The target is a carboxymuconolactone decarboxylase family protein from Amycolatopsis.

Target sequence: MTTSNRLEHYQQSLGNIPPAISTMFAMDEGFANDYTDIRERIYTQHVDGLPLAMKELLLVMFDLAVSNAGGAINHLRAAKRAGLTAEQLRESLQIAFLVLGVSGWGKVGYKLWAAWENDFKEEGTSTNGHHAS

Starting minibinder sequence: SEEKVPVQELMGGDEIDTGDLAFNSVYSAFVKLSVKKNGGKVDLLISLDEFKEAVEAAKEKYKDDKSKVEAIEKFKKKVLARR

The predicted pose of the binder on its target:
């Protein structure tokens, strides 16, 4: 399987190839291929498994928990494309607030709601794309 | 123009929102170009000519979306102005 084909997984799932992923391929192609194998297995849909929107939402929440706003926004955009609703996002952010408090909201949570409300249109500064979990 | 530097040095990171569409589109286009030119391997050194080529590839991908093309052009100008 070619590196171009492996990178297409990220283009399709995230809409872009994050610098963290391209750096992984440049650093150690074998490790990046192993990581991509795991990622592709997780993204495979199974009967009675998590719908794609829910897989992406889980990735949003884990990125939120480690304060990775760029990764969280990337996965949220993918979740919306996969059918996540505004109600589902609101409940998820409230669950995150229950556990992480206003600090989690202040670091990442409010940015996720703002990006959703603006339909992920870029408005200038602030968020760096760090990791694609 | 044949001189290569790390892609993050050319395209920036601290003065350009690396989470925005324009950066991500051009960066992704460059990574794809790099793989094609380097025998299937990712190489994150970039020349000015490769940057311009990546910009054109990104604009072609979004050619039917005027606002995205304009954002990509604005990003190109920001990068070139920093040099």
């Amino acid at each position: 399987m070619t590196t171009s084909n492996r990178l297409e997984h990220y283009q399709q799932s995230l809409g872009n190839i994050p610098p963290a992923i391209s750096t992984m391929f440049a650093m150690d192609e074998g490790f990046a291929n192993d990581y991509t194998d795991i990622r592709e297995r997780i993204y495979t849909q199974h009967v009675d498994g998590l719908p794609l929107a829910m897989k992406e939402l889980l990735l949003v929440m884990f990125d939120l928990a480690v304060s990775n706003a760029g990764g969280a926004i990337n996965h949220l955009r993918a979740a919306k494309r996969a059918g996540l609703t505004a109600e589902q996002l609101r409940e998820s952010l409230q669950i995150a607030f229950l556990v992480l408090g206003v600090s989690g909201w202040g670091k990442v949570g409010y940015k996720l709601w703002a990006a959703w409300e603006n339909d992920f249109k870029e408005e200038g500064t602030s968020t760096n794309g760090h990791h694609a979990s | 123009s044949e001189e290569k530097v790390p892609v993050q040095e050319l395209m920036g990171g601290d003065e350009i929102d690396t989470g925005d569409l324009a950066f991500n589109s051009v960066y992704s286009a460059f990574v794809k170009l790099s793989v094609k030119k380097n025998g299937g391997k990712v190489d994150l050194l970039i020349s000015l000519d490769e940057f311009k080529e990546a910009v054109e590839a990104a604009k072609e991908k979004y050619k039917d979306d005027k606002s995205k093309v304009e954002a990509i052009e604005k990003f190109k100008k920001k990068v070139l102005a920093r040099r």

All structures and changes in binding described here are computed predictions, not measurements.

In the first round, T18E leaves the design a stronger binder, as predicted. Thr18, in a binder loop, hydrogen-bonds to the backbone of target Gly129, near the end of that chain. The longer, negatively charged glutamate gives up this bond and finds no steady partner, so the contacts do not explain the gain. T18E is carried into the parent sequence.

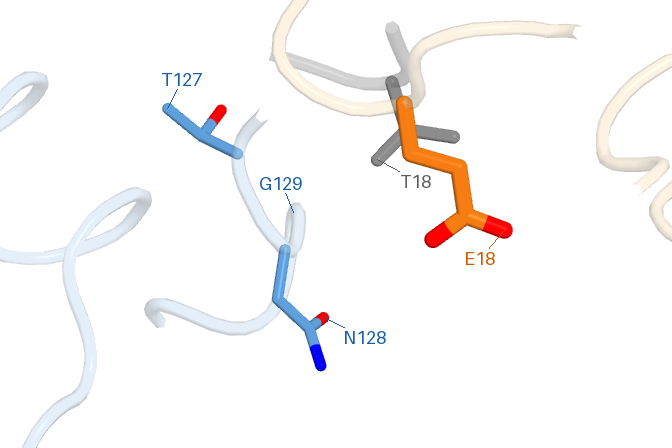
T18E near target Thr127, Asn128 and Gly129, with the old side chain in gray, the new one in orange and the target's residues in blue. These views use one predicted model apiece and draw its polar contacts as dashes; only those that persist from model to model count as bonds in the text.

In terms of predicted binding, N24Q+S67D makes the binder superior to the parent sequence. Asn24, on the binder's second helix, rests against target Asn16. Glutamine keeps that contact and, with its amide one carbon farther out, hydrogen-bonds to target Asn16 and Asn74. Binder Leu21 also meets target Glu122. Position 67, on the fourth helix, has no lasting contact as serine or aspartate. The added reach at position 24 is a plausible cause, but neither substitution is tested alone. Both are kept.

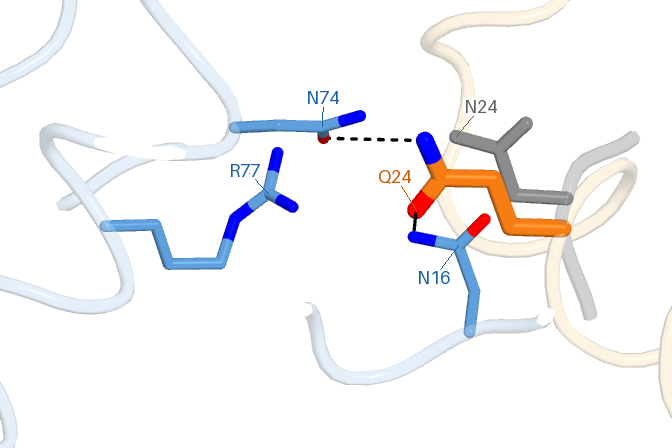
N24Q with target Asn16, Asn74 and Arg77.

In silico, K32Y should raise affinity for the target. Lys32, farther along the second helix, hydrogen-bonds to target Gln11 and lies against Ile17. Tyrosine covers both Leu7 and Ile17 of the target and hydrogen-bonds to its Glu8 instead. Binder Val31 now reaches Leu7 too, although Leu21 loses target Glu122. A ring tipped with a hydroxyl seems well suited to this greasy patch with a polar rim. K32Y joins the parent sequence.

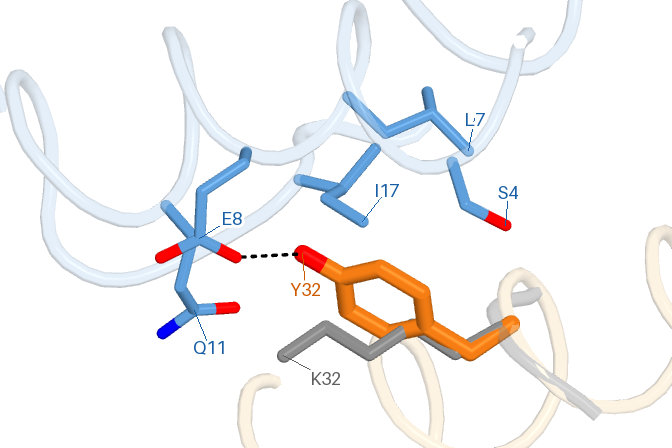
K32Y with target Leu7, Glu8, Gln11 and Ile17.

For mutant Y32L, predicted target binding is diminished. Leucine still touches target Leu7 and Ile17 but cannot hydrogen-bond to Glu8. Binder Val31 slips off Leu7, and Gln24 loses a hydrogen bond that it makes to target Arg77 in the parent sequence. Hydrophobic contact alone apparently does not replace what tyrosine offers, and Tyr32 stays.

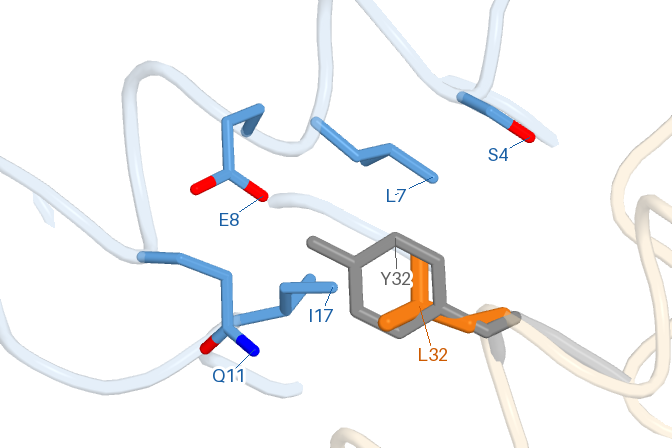
Y32L with target Leu7, Glu8 and Ile17.

In the E18Y+Y32E variant, the binder's modelled hold on the target is weaker. Tyr18 settles against target Pro19, which Glu18 only grazes. Glu32 keeps contact with target Ile17 and hydrogen-bonds to Gln11, but it brings a negative charge close to Glu8, and both it and binder Val31 lose Leu7. Repulsion and lost nonpolar contact could account for the decline, though the tyrosine at position 18 may share the blame. Neither substitution is kept.

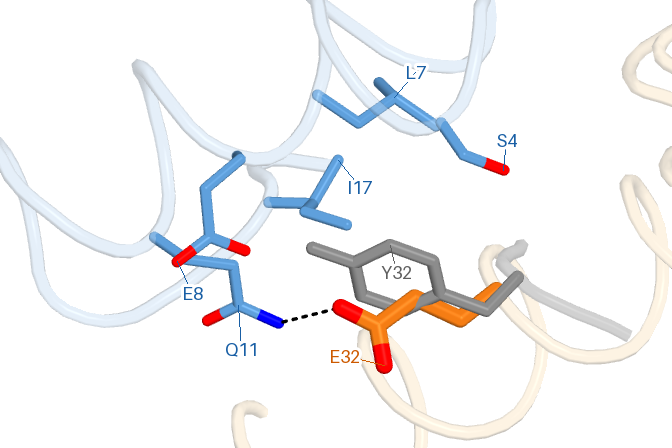
Y32E with target Leu7, Glu8, Gln11 and Ile17.

D20L leaves the design a much weaker binder in the prediction. Asp20, early in the second helix, sits close to the like charge of target Glu122. Leucine removes that charge, yet the variant cannot be placed reliably on the target. The contacts give no reason, although a polar residue may be needed at this end of the helix. Asp20 is retained.

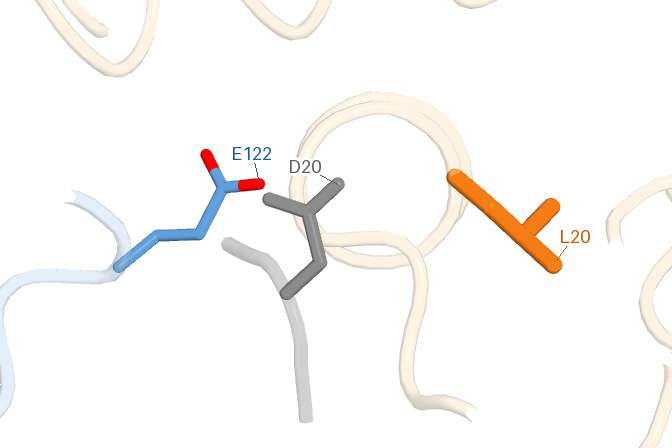
D20L beside target Glu122, with the variant laid onto the earlier design's pose.

In terms of binding the target, Y62L is predicted to make the binder far inferior to the parent sequence. Tyr62, on the third helix, only brushes target Gln11, and leucine makes no persistent contact. The binder nevertheless shifts: its Gln24 loses the hydrogen bonds to target Asn16 and Arg77, and its Val42 leaves target Ser22. The tyrosine may support the fold that presents these residues, and it stays.

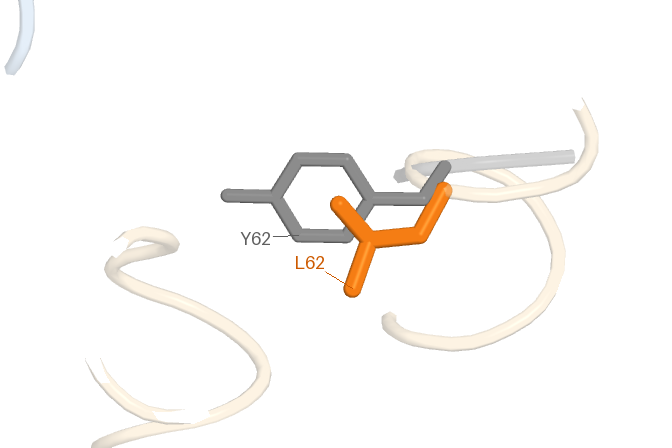
Y62L, with the old binder laid onto the new pose and no target residue near enough to draw.

In silico, Q24K+Y27A should lower affinity sharply. Binder Gln24 hydrogen-bonds to target Asn16, Asn74 and Arg77, while Tyr27, a helical turn away, lies over target Pro19 and Ser22 and hydrogen-bonds to the serine. The variant has no dependable binding geometry. Lysine cannot accept hydrogen bonds and would bring a positive charge toward Arg77, and alanine lacks both ring and hydroxyl. Either change could be responsible, and both are discarded.

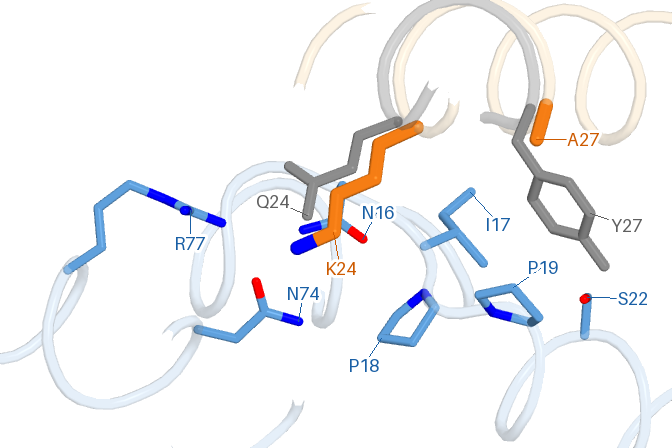
Q24K+Y27A with target Asn16, Pro19, Ser22, Asn74 and Arg77, the variant laid onto the earlier design's pose.

For mutant E18D+L44Y, computed target binding is greatly diminished. Binder Glu18 makes only glancing contact with target Pro19, whereas Leu44, in a later loop, nestles against Ser22, Thr23 and Ala26 on a target helix. No trustworthy arrangement emerges for the variant. Tyrosine may be too bulky for the leucine's place, but its effect cannot be separated from that of shortening the acid at position 18. The parent sequence stands.

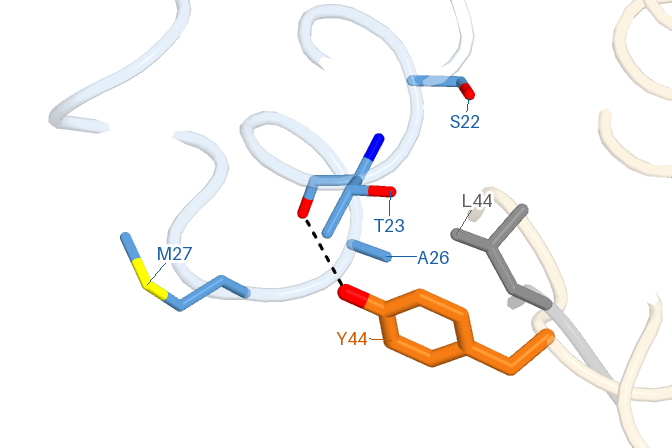
L44Y with target Ser22, Thr23, Ala26 and Met27.

In the E18V+L48E variant, the predicted hold on the target is much weaker. Binder Glu18 only skims target Pro19, and Leu48, on the third helix, has no steady target contact, yet the variant's placement becomes uncertain. Lost contacts therefore explain little. Valine may disturb the loop, or a charge replacing leucine may unsettle the binder's own core. Both substitutions are dropped.

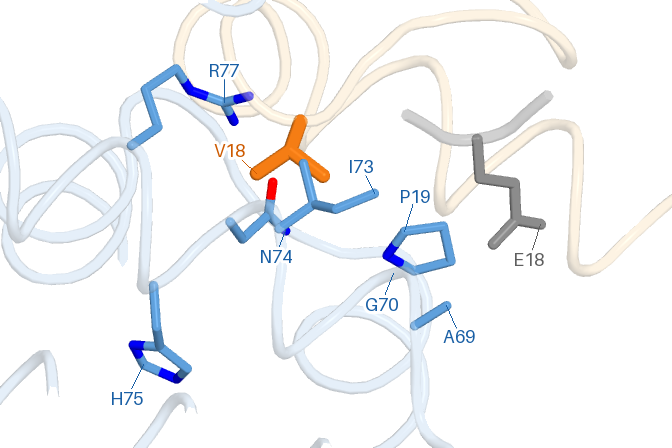
E18V with target Pro19, Gly70, Ile73 and Asn74, the variant laid onto the earlier design's pose.

D20E leaves the design a weaker binder, according to the model. Glutamate reaches farther than aspartate, touching target Glu122 and Ser126, and binder Asp17 gains a hydrogen bond to Ser126. The like charges remain close, however, and pressing the longer acid against Glu122 may cost more than the added contacts return. The substitution is not kept.

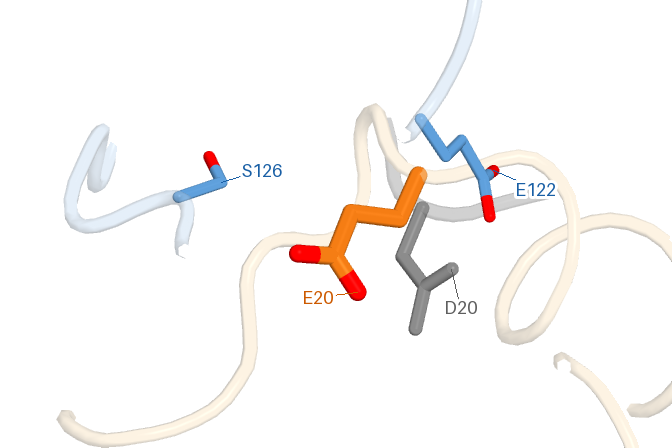
D20E with target Glu122 and Ser126.

In terms of modelled binding, S28W+K41R makes the binder far inferior to the parent sequence. Ser28, on the second helix, fits against target Ile17 and hydrogen-bonds to its backbone. Binder Lys41, in a loop, forms a salt bridge with target Glu29. The variant finds no convincing position on the target. Tryptophan could crowd the close approach that serine allows, and arginine presents its charge in a different shape, but this round cannot apportion the loss. Neither is adopted.

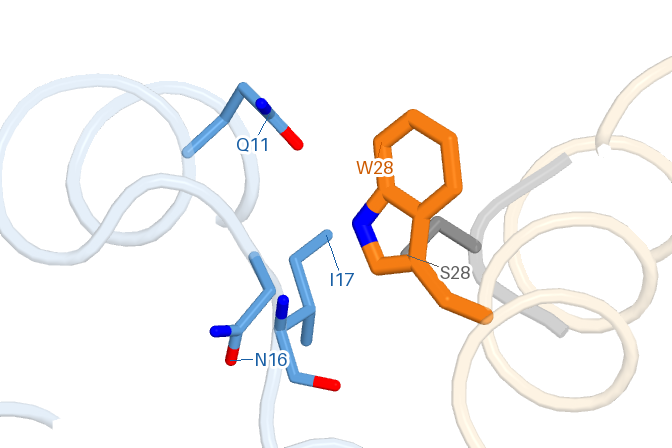
S28W with target Gln11, Asn16 and Ile17.

In silico, E18T should lower affinity substantially. Restoring the starting threonine removes the faint contact with target Pro19 and brings no stable one in return. The binder moves, and its Gln24 loses the hydrogen bond to target Arg77. The result agrees with the first round and suggests that Glu18 matters indirectly, perhaps through the shape of its loop. Glutamate stays.

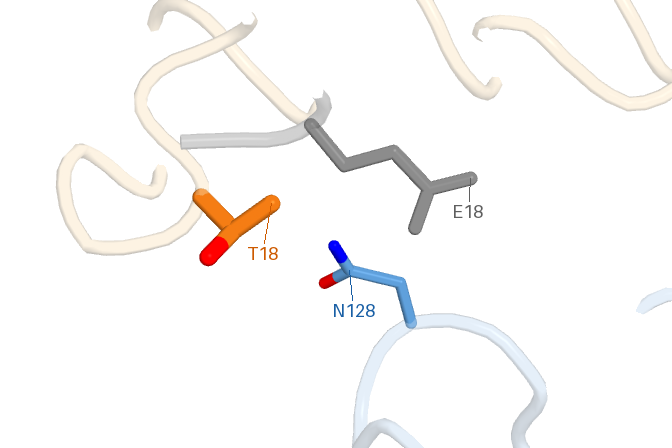
E18T near target Asn128, with the old binder laid onto the new pose.

For mutant G19N+D20R, predicted target binding is enhanced. At the start of the second helix, Gly19 has no steady contact, and asparagine lightly touches target Glu122. Arg20 removes the like-charge pairing with Glu122, lies against target Gly70, and hydrogen-bonds to that residue's backbone and to Asn74. The preceding binder loop also engages, with Asp14 on target Pro19 and Ile16 on Ala69 and Gly70, while binder Gln24 gives up its hydrogen bond to target Asn16. This round alone credits neither substitution, and both enter the parent sequence.

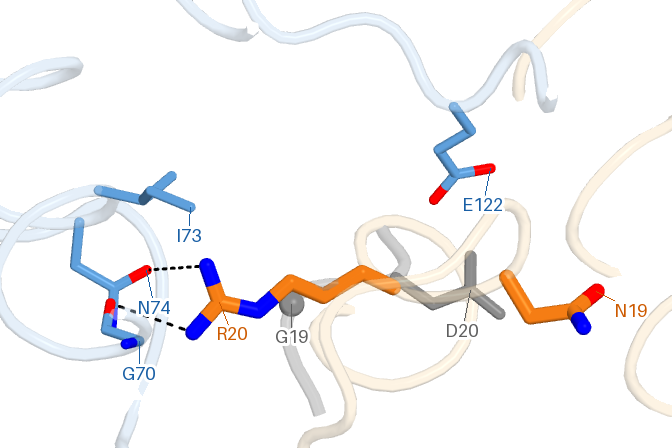
G19N+D20R with target Gly70, Ile73, Asn74 and Glu122.

In the R20D variant, the binder's computed hold on the target is essentially unchanged. Aspartate abandons target Gly70 and Asn74, touching Glu122 and hydrogen-bonding to the backbone of Gly124. Binder Asn19 takes over the contact and backbone hydrogen bond at Gly70, and Glu18 meets target Pro19, while Asp14 loses Pro19 and Ile16 loses Ala69 and Gly70. Because this variant amounts to G19N without D20R, the asparagine probably accounts for much of the previous gain. With no clear advantage either way, the parent sequence keeps Arg20.

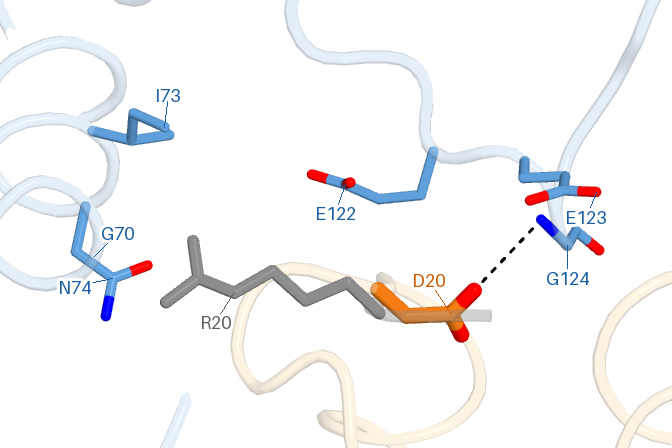
R20D with target Gly70, Asn74, Glu122 and Gly124.

I16T+E18K leaves the design a far weaker binder by prediction. Binder Ile16 covers target Ala69, Gly70 and Ile73, a nonpolar patch that the smaller, more polar threonine fails to hold. Glu18 skirts target Glu122, Glu123 and Gly124, and lysine, despite its complementary charge, only brushes Glu123. Binder Asp14 also loses target Pro19, and Arg20 loses Gly70. The loop seems to loosen, through either substitution or both, and the pair is rejected.

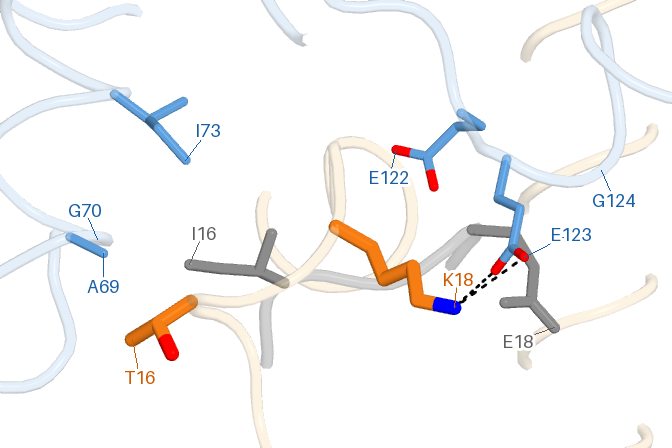
I16T+E18K with target Ala69, Gly70, Ile73, Glu122 and Glu123.

In terms of predicted binding, K41R makes the binder markedly inferior to the parent sequence. The charge is conserved, but the salt bridge to target Glu29 dwindles to a marginal touch, and binder Ile16 and Arg20 no longer rest against target Gly70. Lysine's geometry seems to matter as well as its charge, so Lys41 stays. The earlier loss with S28W+K41R therefore need not have come from the tryptophan.

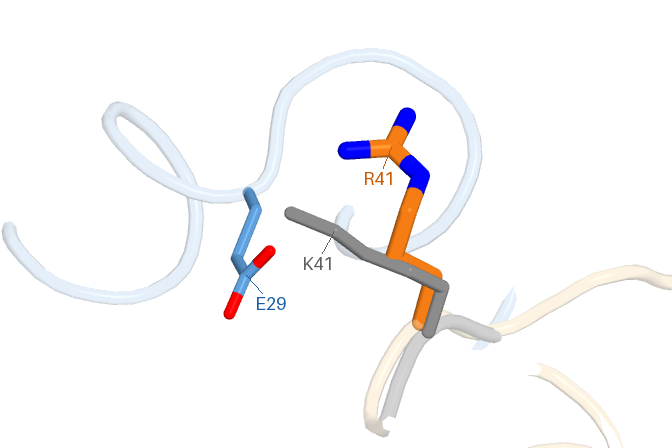
K41R with target Glu29.

In silico, V42L should lower affinity considerably. Binder Val42 fits against Ser22, Phe25 and Ala26 of the target, whereas leucine retains only Ser22. The backbone of binder Arg20 gains a hydrogen bond to target Glu122, but Asp14 leaves target Pro19 and Ile16 leaves Ala69 and Gly70. The longer side chain probably seats poorly where compact valine fits, with effects across the interface. Val42 is retained.

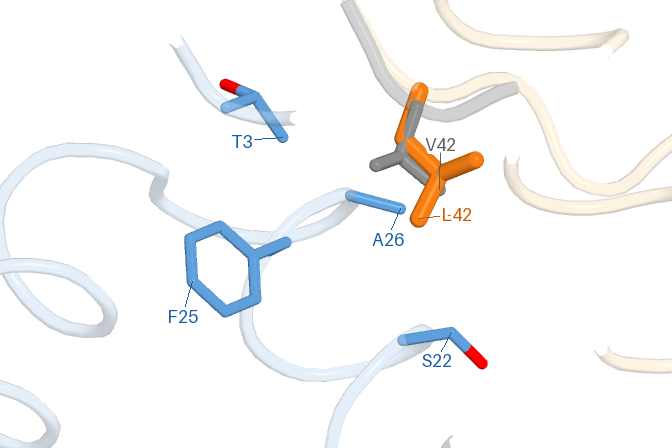
V42L with target Ser22, Phe25 and Ala26.

For mutant E18D, modelled target binding is greatly diminished. Aspartate sits against target Glu123, whereas glutamate only skirts the stretch from Glu122 to Gly124, and binder Ile16 loses target Gly70. Closer contact between acids may hurt, but the contacts do not fully explain so large a loss. The result also means that L44Y cannot be singled out in the earlier E18D+L44Y variant. Glu18 stays.

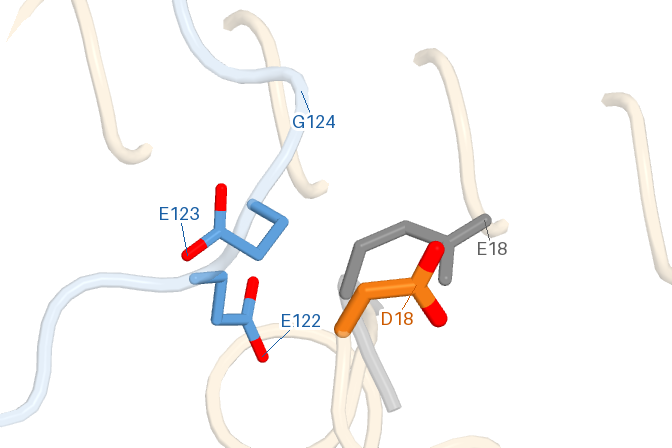
E18D with target Glu122, Glu123 and Gly124.

The best design overall carries T18E+G19N+D20R+N24Q+K32Y+S67D. It is predicted to bind far better than the starting design, with a confidently modelled interface.

Final minibinder sequence: SEEKVPVQELMGGDEIDENRLAFQSVYSAFVYLSVKKNGGKVDLLISLDEFKEAVEAAKEKYKDDKDKVEAIEKFKKKVLARR

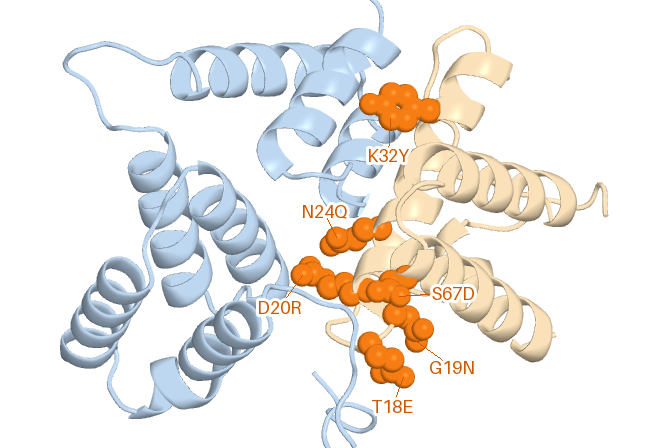
The final complex, with the target in pale blue, the binder in pale orange and the side chains that differ from the start as orange spheres.

The predictions favor a binder whose second helix combines nonpolar contact with hydrogen bonding. Tyr32 covers target Leu7 and Ile17 while bonding to Glu8, and it outperforms lysine and leucine. Gln24 reaches target Asn74 and Arg77, Tyr27 meets target Pro19 and Ser22, and the small Ser28 bonds to the backbone of target Ile17. Binder Phe23 and Val31 add nonpolar contact, though they are never varied.

The flanking loops appear to need a close fit. Binder Ile16 covers target Ala69, Gly70 and Ile73, Val42 and Leu44 sit on the target helix around Ser22 and Ala26, and Lys41 pairs with target Glu29. Within the binder, the predictions also favor Asn19, with either arginine or aspartate beside it at position 20, along with Glu18 and Tyr62, which matter more than their slight contacts suggest.

They weigh against leucine or glutamate at position 20, threonine or aspartate at 18, and leucine at 62. Even conservative substitutions such as K41R and V42L carry large predicted penalties, so this target seems to select for the length and shape of a side chain as much as for its chemical class.